Substitutions in a minibinder against a Paenibacillus XdhC protein

The target was an XdhC Rossmann domain-containing protein from an unclassified Paenibacillus, possibly a single domain of it.

Target sequence: MVIVGVGDDARLLCSLARRLQWRVTVAYHATGKATRERFPAADELQIIPRFAFEQVDVRGKYVVVMSHNLELDREAVHKMLTPEVQYVGLVGSRYRLEKILEPIRNPGEPERAIEPALLDKLYSPVGLDIGAETPEEIAMSILAEVTAVKNGRSGGFLRDRKGAIRGGGKEASLPASQPSFLNEPTFPESCRV

Starting binder sequence: SRRRAVELKLEGLSPEEAKRRLEAFAREVGMEEEEVEAIKKAIDEGSLKGLTIIASRSEADNQ

Predicted complex (target, then binder):
Amino acid sequence: MVIVGVGDDARLLCSLARRLQWRVTVAYHATGKATRERFPAADELQIIPRFAFEQVDVRGKYVVVMSHNLELDREAVHKMLTPEVQYVGLVGSRYRLEKILEPIRNPGEPERAIEPALLDKLYSPVGLDIGAETPEEIAMSILAEVTAVKNGRSGGFLRDRKGAIRGGGKEASLPASQPSFLNEPTFPESCRV
Amino acid sequence: SRRRAVELKLEGLSPEEAKRRLEAFAREVGMEEEEVEAIKKAIDEGSLKGLTIIASRSEADNQ
Repeated sequence: MVIVGVGDDARLLCSLARRLQWRVTVAYHATGKATRERFPAADELQIIPRFAFEQVDVRGKYVVVMSHNLELDREAVHKMLTPEVQYVGLVGSRYRLEKILEPIRNPGEPERAIEPALLDKLYSPVGLDIGAETPEEIAMSILAEVTAVKNGRSGGFLRDRKGAIRGGGKEASLPASQPSFLNEPTFPESCRV
Repeated sequence: SRRRAVELKLEGLSPEEAKRRLEAFAREVGMEEEEVEAIKKAIDEGSLKGLTIIASRSEADNQ
């Protein structure tokens, strides 16, 4: 897992992801918050130039973007949605997500266009719809979504499943969510908009 | 211009060696002093396990 961001929510997500035995890379620009002291559980801390998210290797990885800076989040999504990434999740309120994603979906310049098939790897707002409200519940909803995507599952209730609980492939596949429909996130951040 | 990624891995170094290597790296790739100072604080505040500095460099600036 790659985490883009160094706030308290990124610290919590890193800690919980490590309890699930994910390898965690935290990637951010040089600040007083990108430190081993703040991220004792991270496997790697990568200090990158501001906006240089193309310098982070995302091949076969699951990325969560949570810097809470509009321009940093936009550049991270834009540069990390590659053919080789497995997942890019974007944290934010409905208003912020629309501001971030509008130039990506409707670029004024052709060189900034993202191939529509790559947008299917974008999960915005990030997380399963479990009514999460606390920071811990939100982090849990994110990790549950990442786990579901990794295993080819929709994240529905097991009691509604009509096949084997383990194995058997992707029997509960539902129509993909449309990333362009920005639902109000279940995170406390939506209360600040 | 073309840009290339260069890395500095600080794991396994003493804080003093890490700072020396950081200063040499910063001169070669043209890091700002504020960036260098933030990284020096990170070197002093914790273990260097898994700490990697990545920079970009134009081929035109290879000298």

All structures and binding changes described here were computed, and none was checked by experiment.

The first design combined p.Ala5Leu, p.Glu35Arg and p.Thr52Ser in the binder. Ala5, on the first strand, grazed target Gln55, and Glu35, on the second helix, rested against target Ala30. Thr52, on the second strand, hydrogen-bonded to target Glu44 and paired its backbone with target Leu45 and Ile47. With these substitutions, predicted binding fell sharply. No reliable complex emerged, and the blame could not be assigned, so the starting binder remained the parent sequence.

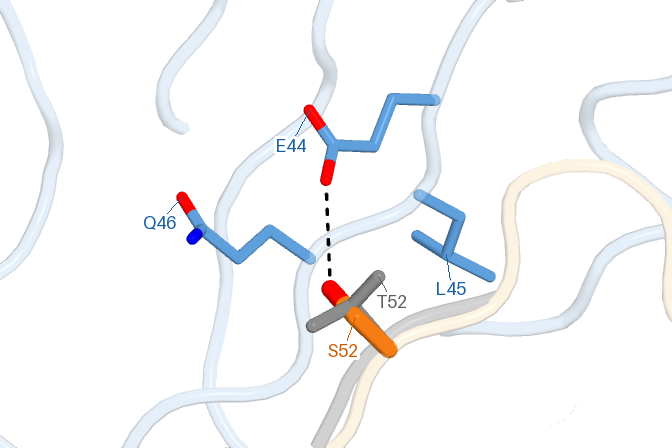
Close-up of p.Thr52Ser near target Glu44, Leu45 and Gln46, with the old side chain gray, the new one orange and target residues blue. Each close-up shows one of several predicted models, with close polar atoms joined by dashes; the discussion ignores those that don't recur across predictions.

Next, p.Ala42Val changed a second-helix residue that lay against target Thr35. This variant was predicted to engage the target more strongly than the parent sequence did. Valine kept Thr35 and also reached target Gly32 and Ile47, although binder Glu35 lost its contact with target Ala30. The extra methyl groups probably filled space that alanine had left empty. This became the parent sequence.

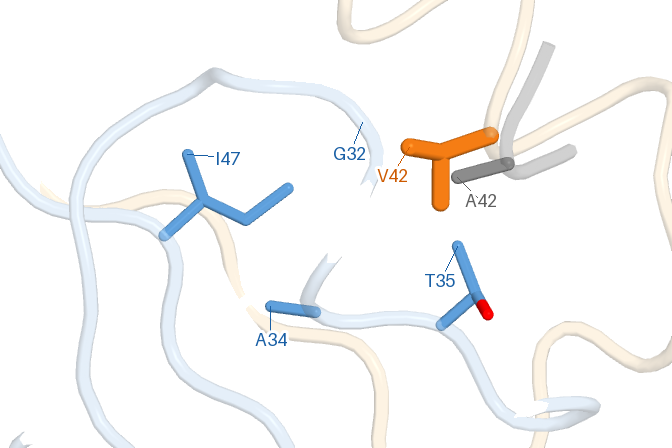
Close-up of p.Ala42Val with target Gly32, Thr35 and Ile47.

The substitution p.Gly50Ser added a side chain to the binder's second strand, where glycine made a backbone hydrogen bond to target Leu45. The computed effect on binding was a large reduction. The variant had no dependable placement and was dropped. Perhaps serine fitted poorly in this particular docking arrangement, though the contacts did not show why.

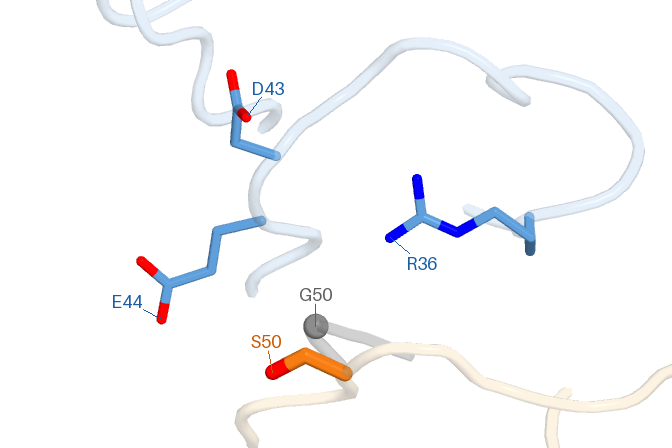
p.Gly50Ser overlaid on the parent pose, near target Arg36, Asp43 and Glu44.

With p.Thr52Leu, the change fell on the threonine bonded to target Glu44, Leu45 and Ile47. The variant was modelled as a far worse binder than the parent sequence, lacked a convincing pose and was set aside. Leucine has neither threonine's hydroxyl nor its strand-favoring branch at the beta carbon, and either loss may have mattered.

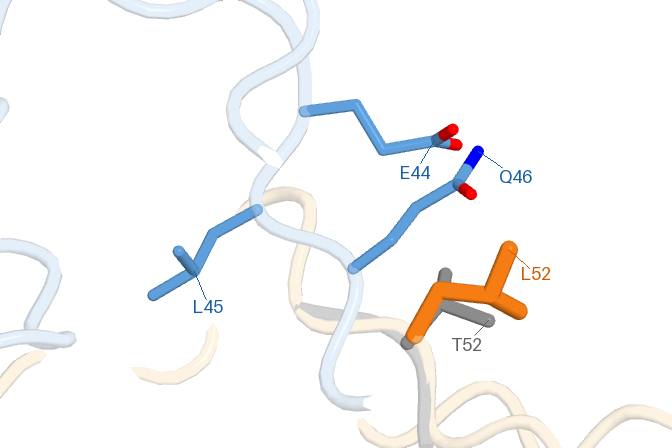
Close-up of p.Thr52Leu with target Glu44, Leu45 and Gln46.

Another design paired p.Glu35Ile with p.Gly50Ser. Binder Glu35 now only brushed target Ala30, Ile48 and Pro49, while Gly50 bonded to the backbone of target Leu45. I'd call the pair a heavy loser for predicted binding, and it was not kept. No complex could be trusted, and since serine alone had done the same, this said little about isoleucine.

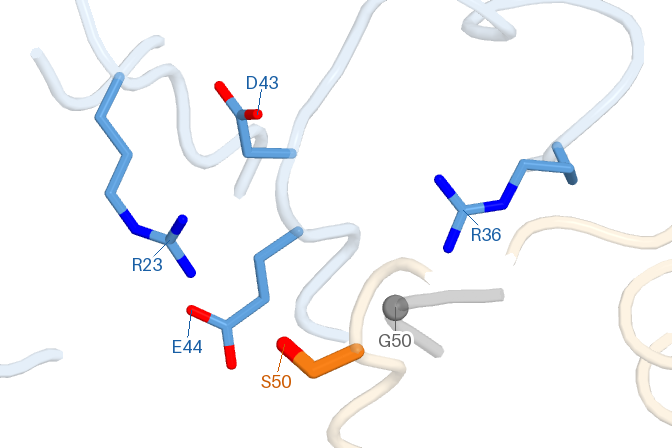
Close-up of p.Gly50Ser with target Arg23, Arg36, Asp43 and Glu44.

Then p.Gly50Ser came with p.Arg3Tyr and p.Lys41Glu. In the binder, first-strand Arg3 skimmed target Glu54 and Gln55, helical Lys41 had no persistent contact, and Gly50 paired with target Leu45. Once these substitutions were made, the predicted interaction was strengthened, giving a new parent sequence. Tyr3 lay against target Pro49, Ala52 and Gln55, a reasonable setting for an aromatic ring, and Glu41 just reached target Arg36. Ser50 made backbone hydrogen bonds to target Asp43 and Leu45 and leaned on target Glu44.

The binder also shifted. Its Leu48 settled against target Glu44 and Leu45, and its Glu35 regained target Ala30, while its Ala38, Val42 and Ser47 let go of target Ala30, Ile47 and Arg36, respectively. The new arrangement may explain why serine was now accommodated, but no single substitution could take the credit.

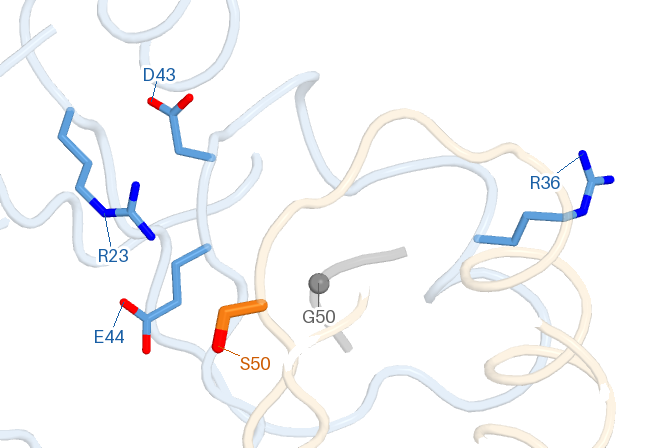
Close-up of p.Gly50Ser with target Arg23, Arg36, Asp43 and Glu44.

The following design carried p.Leu48Lys and p.Ile54Val. Binder Leu48, in a loop, covered target Glu44 and Leu45. Ile54, on the second strand, paired with the backbone of target Ile47 and touched target Ile48, Pro49 and Gln55. With both changes, predicted binding dropped steeply and no credible pose remained, so the parent sequence stood. Putting a charge in place of leucine's nonpolar contact was a plausible cause, though it was not isolated.

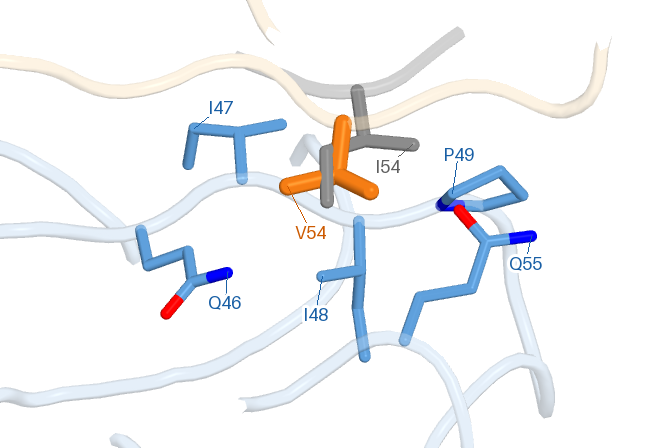
Close-up of p.Ile54Val with target Ile47, Ile48, Pro49 and Gln55.

The substitution p.Ile54Val was also combined with p.Ile53Tyr, at the neighboring strand position, where isoleucine had scarcely reached target Ile47. This variant was predicted to engage the target more strongly and became the parent sequence. Tyr53 packed against target Ile47, and Val54 retained all of isoleucine's partners. The ring's broader surface may have helped, although neither change was tested alone. Valine's acceptance here cast more suspicion on Lys48 in the previous design.

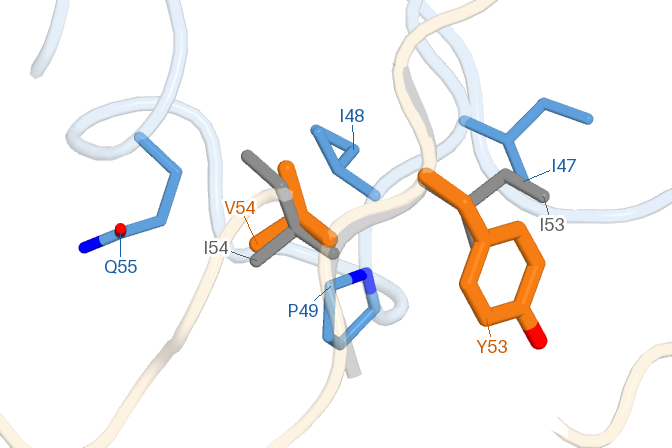
Close-up of p.Ile54Val and p.Ile53Tyr with target Ile47, Ile48, Pro49 and Gln55.

On its own, p.Glu35Ile replaced the helical glutamate resting on target Ala30. The computed effect was a severe reduction in binding, with no well-defined complex, and it was discarded. Beta-branched isoleucine suits a helix less well than glutamate, but that modest contact hardly explained so large a loss.

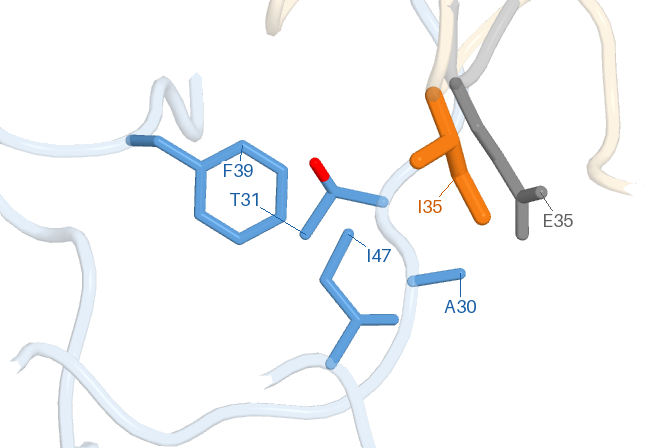
p.Glu35Ile overlaid on the parent pose, near target Ala30, Thr31, Phe39 and Ile47.

On the same helix, p.Ala38Asn altered a residue that no longer held any steady target contact. The variant was modelled as a much worse binder, could not be placed reliably and was dropped. Asparagine is a poorer helix former than alanine, so the cost may have arisen within the binder.

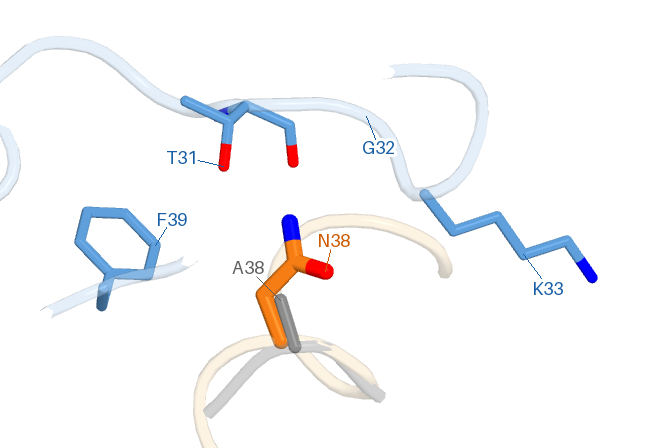
p.Ala38Asn overlaid on the parent pose, near target Thr31, Gly32, Lys33 and Phe39.

The substitution p.Val54Phe enlarged the strand residue that paired with target Ile47 and sat against target Ile48, Pro49 and Gln55. I'd call it a major loser for predicted binding. No convincing pose was found, and valine stayed. Since both isoleucine and valine had been accommodated, the ring was probably too bulky.

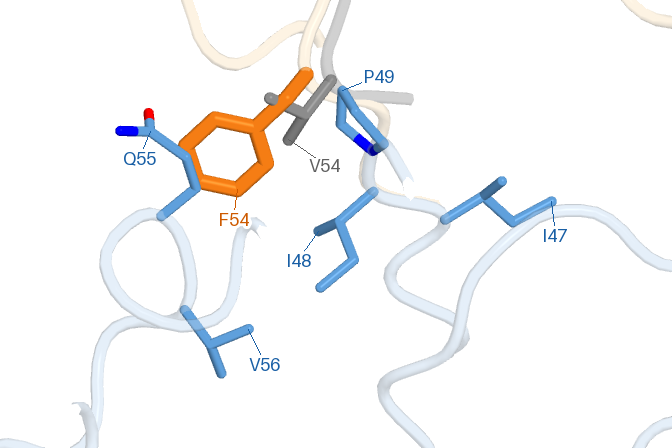
p.Val54Phe overlaid on the parent pose, near target Ile47, Ile48, Pro49 and Gln55.

By the time of p.Thr52Met, binder Thr52 still paired with target Leu45 and Ile47, but now lay against target Gln46 without the earlier bond to target Glu44. Once methionine was introduced, the modelled interaction was badly undermined, and the design was rejected. Its placement was uncertain, perhaps because a long, flexible side chain supported the strand less well.

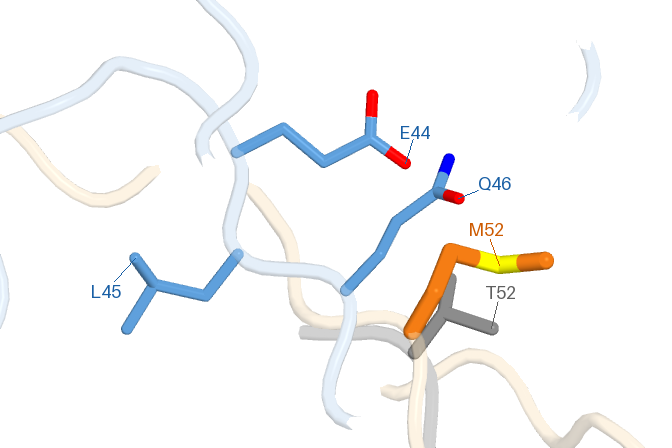
p.Thr52Met overlaid on the parent pose, near target Glu44, Leu45 and Gln46.

A polar replacement, p.Thr52Gln, addressed the same threonine beside target Gln46. With glutamine there, predicted binding went far down, no trustworthy complex formed, and threonine stayed. Polarity was apparently not enough. Leucine, methionine, glutamine and the accompanied serine all lacked beta branching, suggesting that threonine's shape mattered.

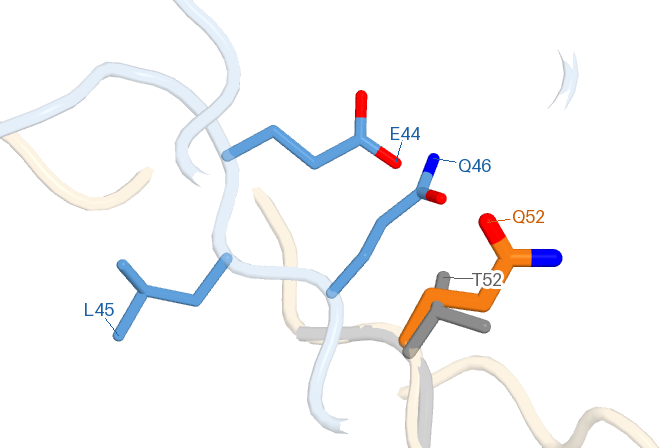
p.Thr52Gln overlaid on the parent pose, near target Glu44, Leu45 and Gln46.

The pair p.Ala38Asn and p.Glu45Phe changed second-helix residues that had no lasting target contacts. This variant was predicted to engage the target far less strongly than the parent sequence and was not retained. It had no reliable pose, but Asn38 alone could account for that, leaving phenylalanine's role unknown.

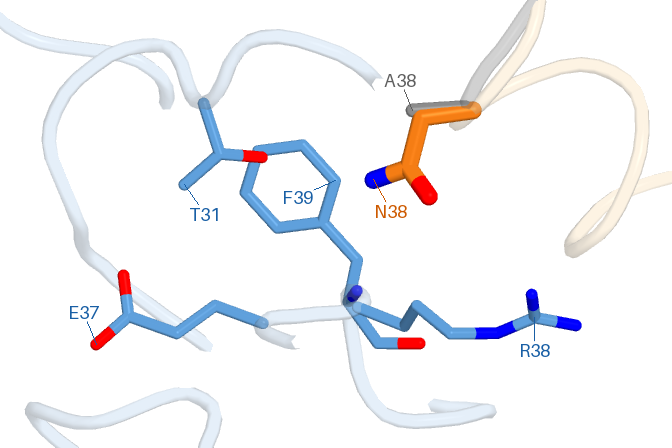
p.Ala38Asn overlaid on the parent pose, near target Thr31, Glu37, Arg38 and Phe39.

In the binder's loop, p.Leu48Phe replaced the leucine lying on target Glu44 and Leu45. The computed effect on binding was a large reduction. The complex was unresolved, and leucine was kept. Together with the lysine variant, this suggested a need for leucine's size and shape as well as its nonpolar character.

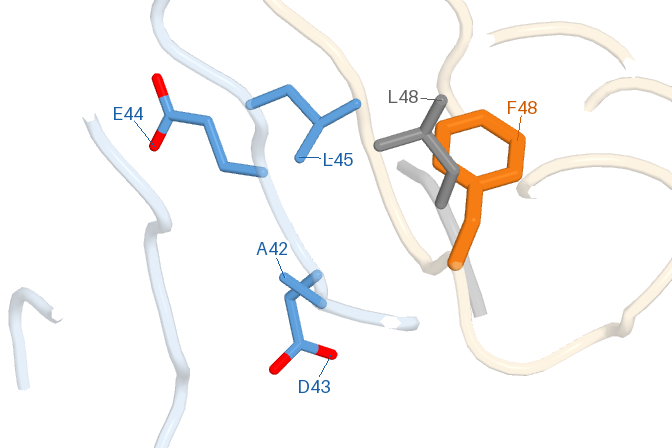
p.Leu48Phe overlaid on the parent pose, near target Ala42, Asp43, Glu44 and Leu45.

Another design joined p.Glu35Ile and p.Ala38Asn, at the glutamate touching target Ala30 and the nearby alanine without a steady partner. It was modelled as a far worse binder and discarded. As with each substitution separately, no dependable pose appeared, consistent with a disturbed helix.

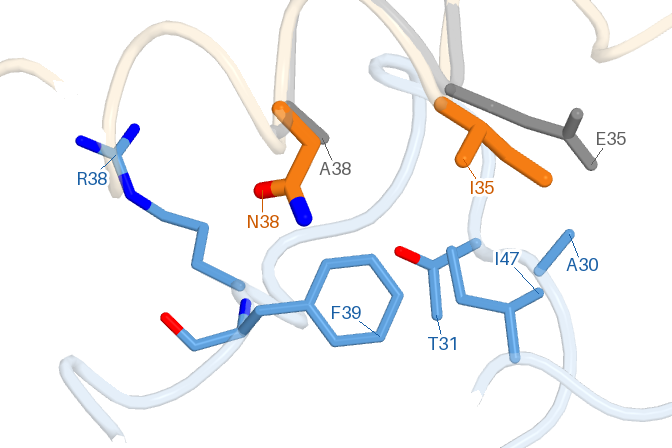
p.Ala38Asn and p.Glu35Ile overlaid on the parent pose, near target Ala30, Thr31, Phe39 and Ile47.

The first-strand substitution p.Lys9Arg was combined with p.Ala38Asn and p.Glu45Phe. None of the original residues consistently touched the target. I'd call this set a substantial loser for predicted binding, and the parent sequence was unchanged. The binder again had no credible placement, so arginine offered no rescue of the other substitutions.

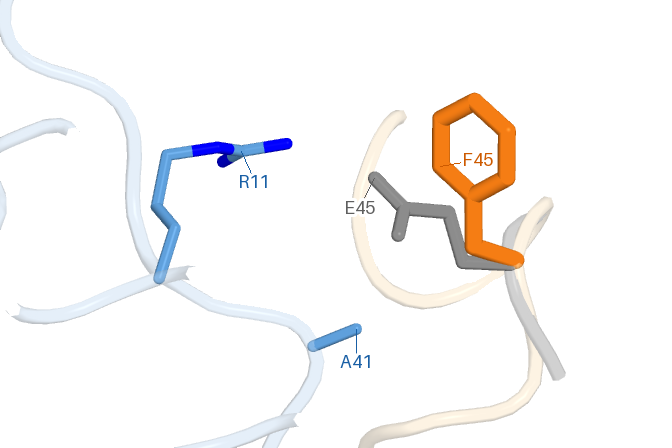
p.Glu45Phe overlaid on the parent pose, near target Arg11 and Ala41.

The pair p.Val42Leu and p.Glu45Tyr enlarged two residues on the second helix. Binder Val42 by now only grazed target Leu45, and Glu45 had no stable contact. Once both were replaced, the predicted interaction was greatly undermined, and the design was dropped. No pose could be relied on. Crowding was possible, but the contacts did not identify a cause.

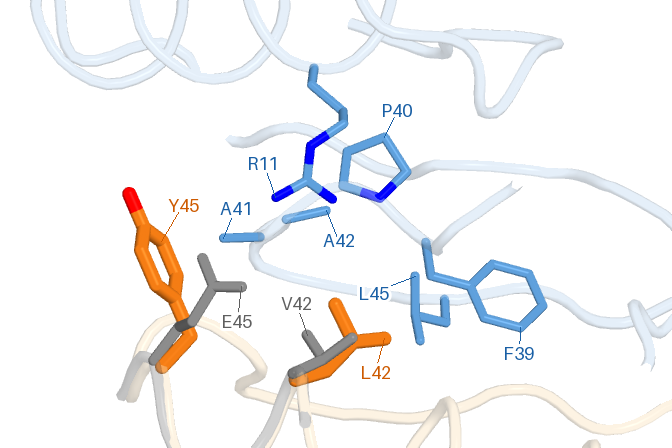
p.Val42Leu and p.Glu45Tyr overlaid on the parent pose, near target Phe39, Pro40, Ala41 and Leu45.

The best design overall therefore carried p.Arg3Tyr, p.Lys41Glu, p.Ala42Val, p.Gly50Ser, p.Ile53Tyr and p.Ile54Val. It was predicted to bind far better than the starting binder, with a confidently modelled interface.

Final binder sequence: SRYRAVELKLEGLSPEEAKRRLEAFAREVGMEEEEVEAIKEVIDEGSLKSLTYVASRSEADNQ

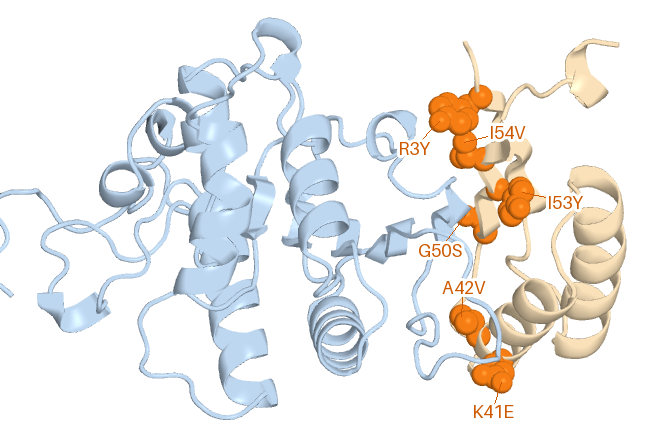
The whole final complex, with the target pale blue, the binder pale orange and side chains that differ from the start as orange spheres.

For this target, the predictions favored a binder strand running from position 50 to 54, its backbone paired with target Asp43, Leu45 and Ile47. They favored threonine at 52, a compact beta-branched side chain at 54, and nonpolar cover for target Leu45 and Ile47 from binder Ile39, Leu48, Leu51 and Tyr53. Beside the strand, binder Tyr3 covered target Pro49, Ala52 and Gln55, and binder Lys49 formed a salt bridge with target Asp43, despite lying near the like charge of target Arg23. Serine at 50 was favored only in the company of Tyr3 and Glu41.

On the second helix, the predictions favored Glu35 against target Ala30, alanine at 38 and valine at 42, while binder Glu34 rested on target Lys33. They argued against longer side chains at 52, phenylalanine at 48 or 54, isoleucine at 35 and asparagine at 38. Lysine at 48, leucine at 42 and aromatics at 45 also looked unpromising, but each appeared only alongside other substitutions.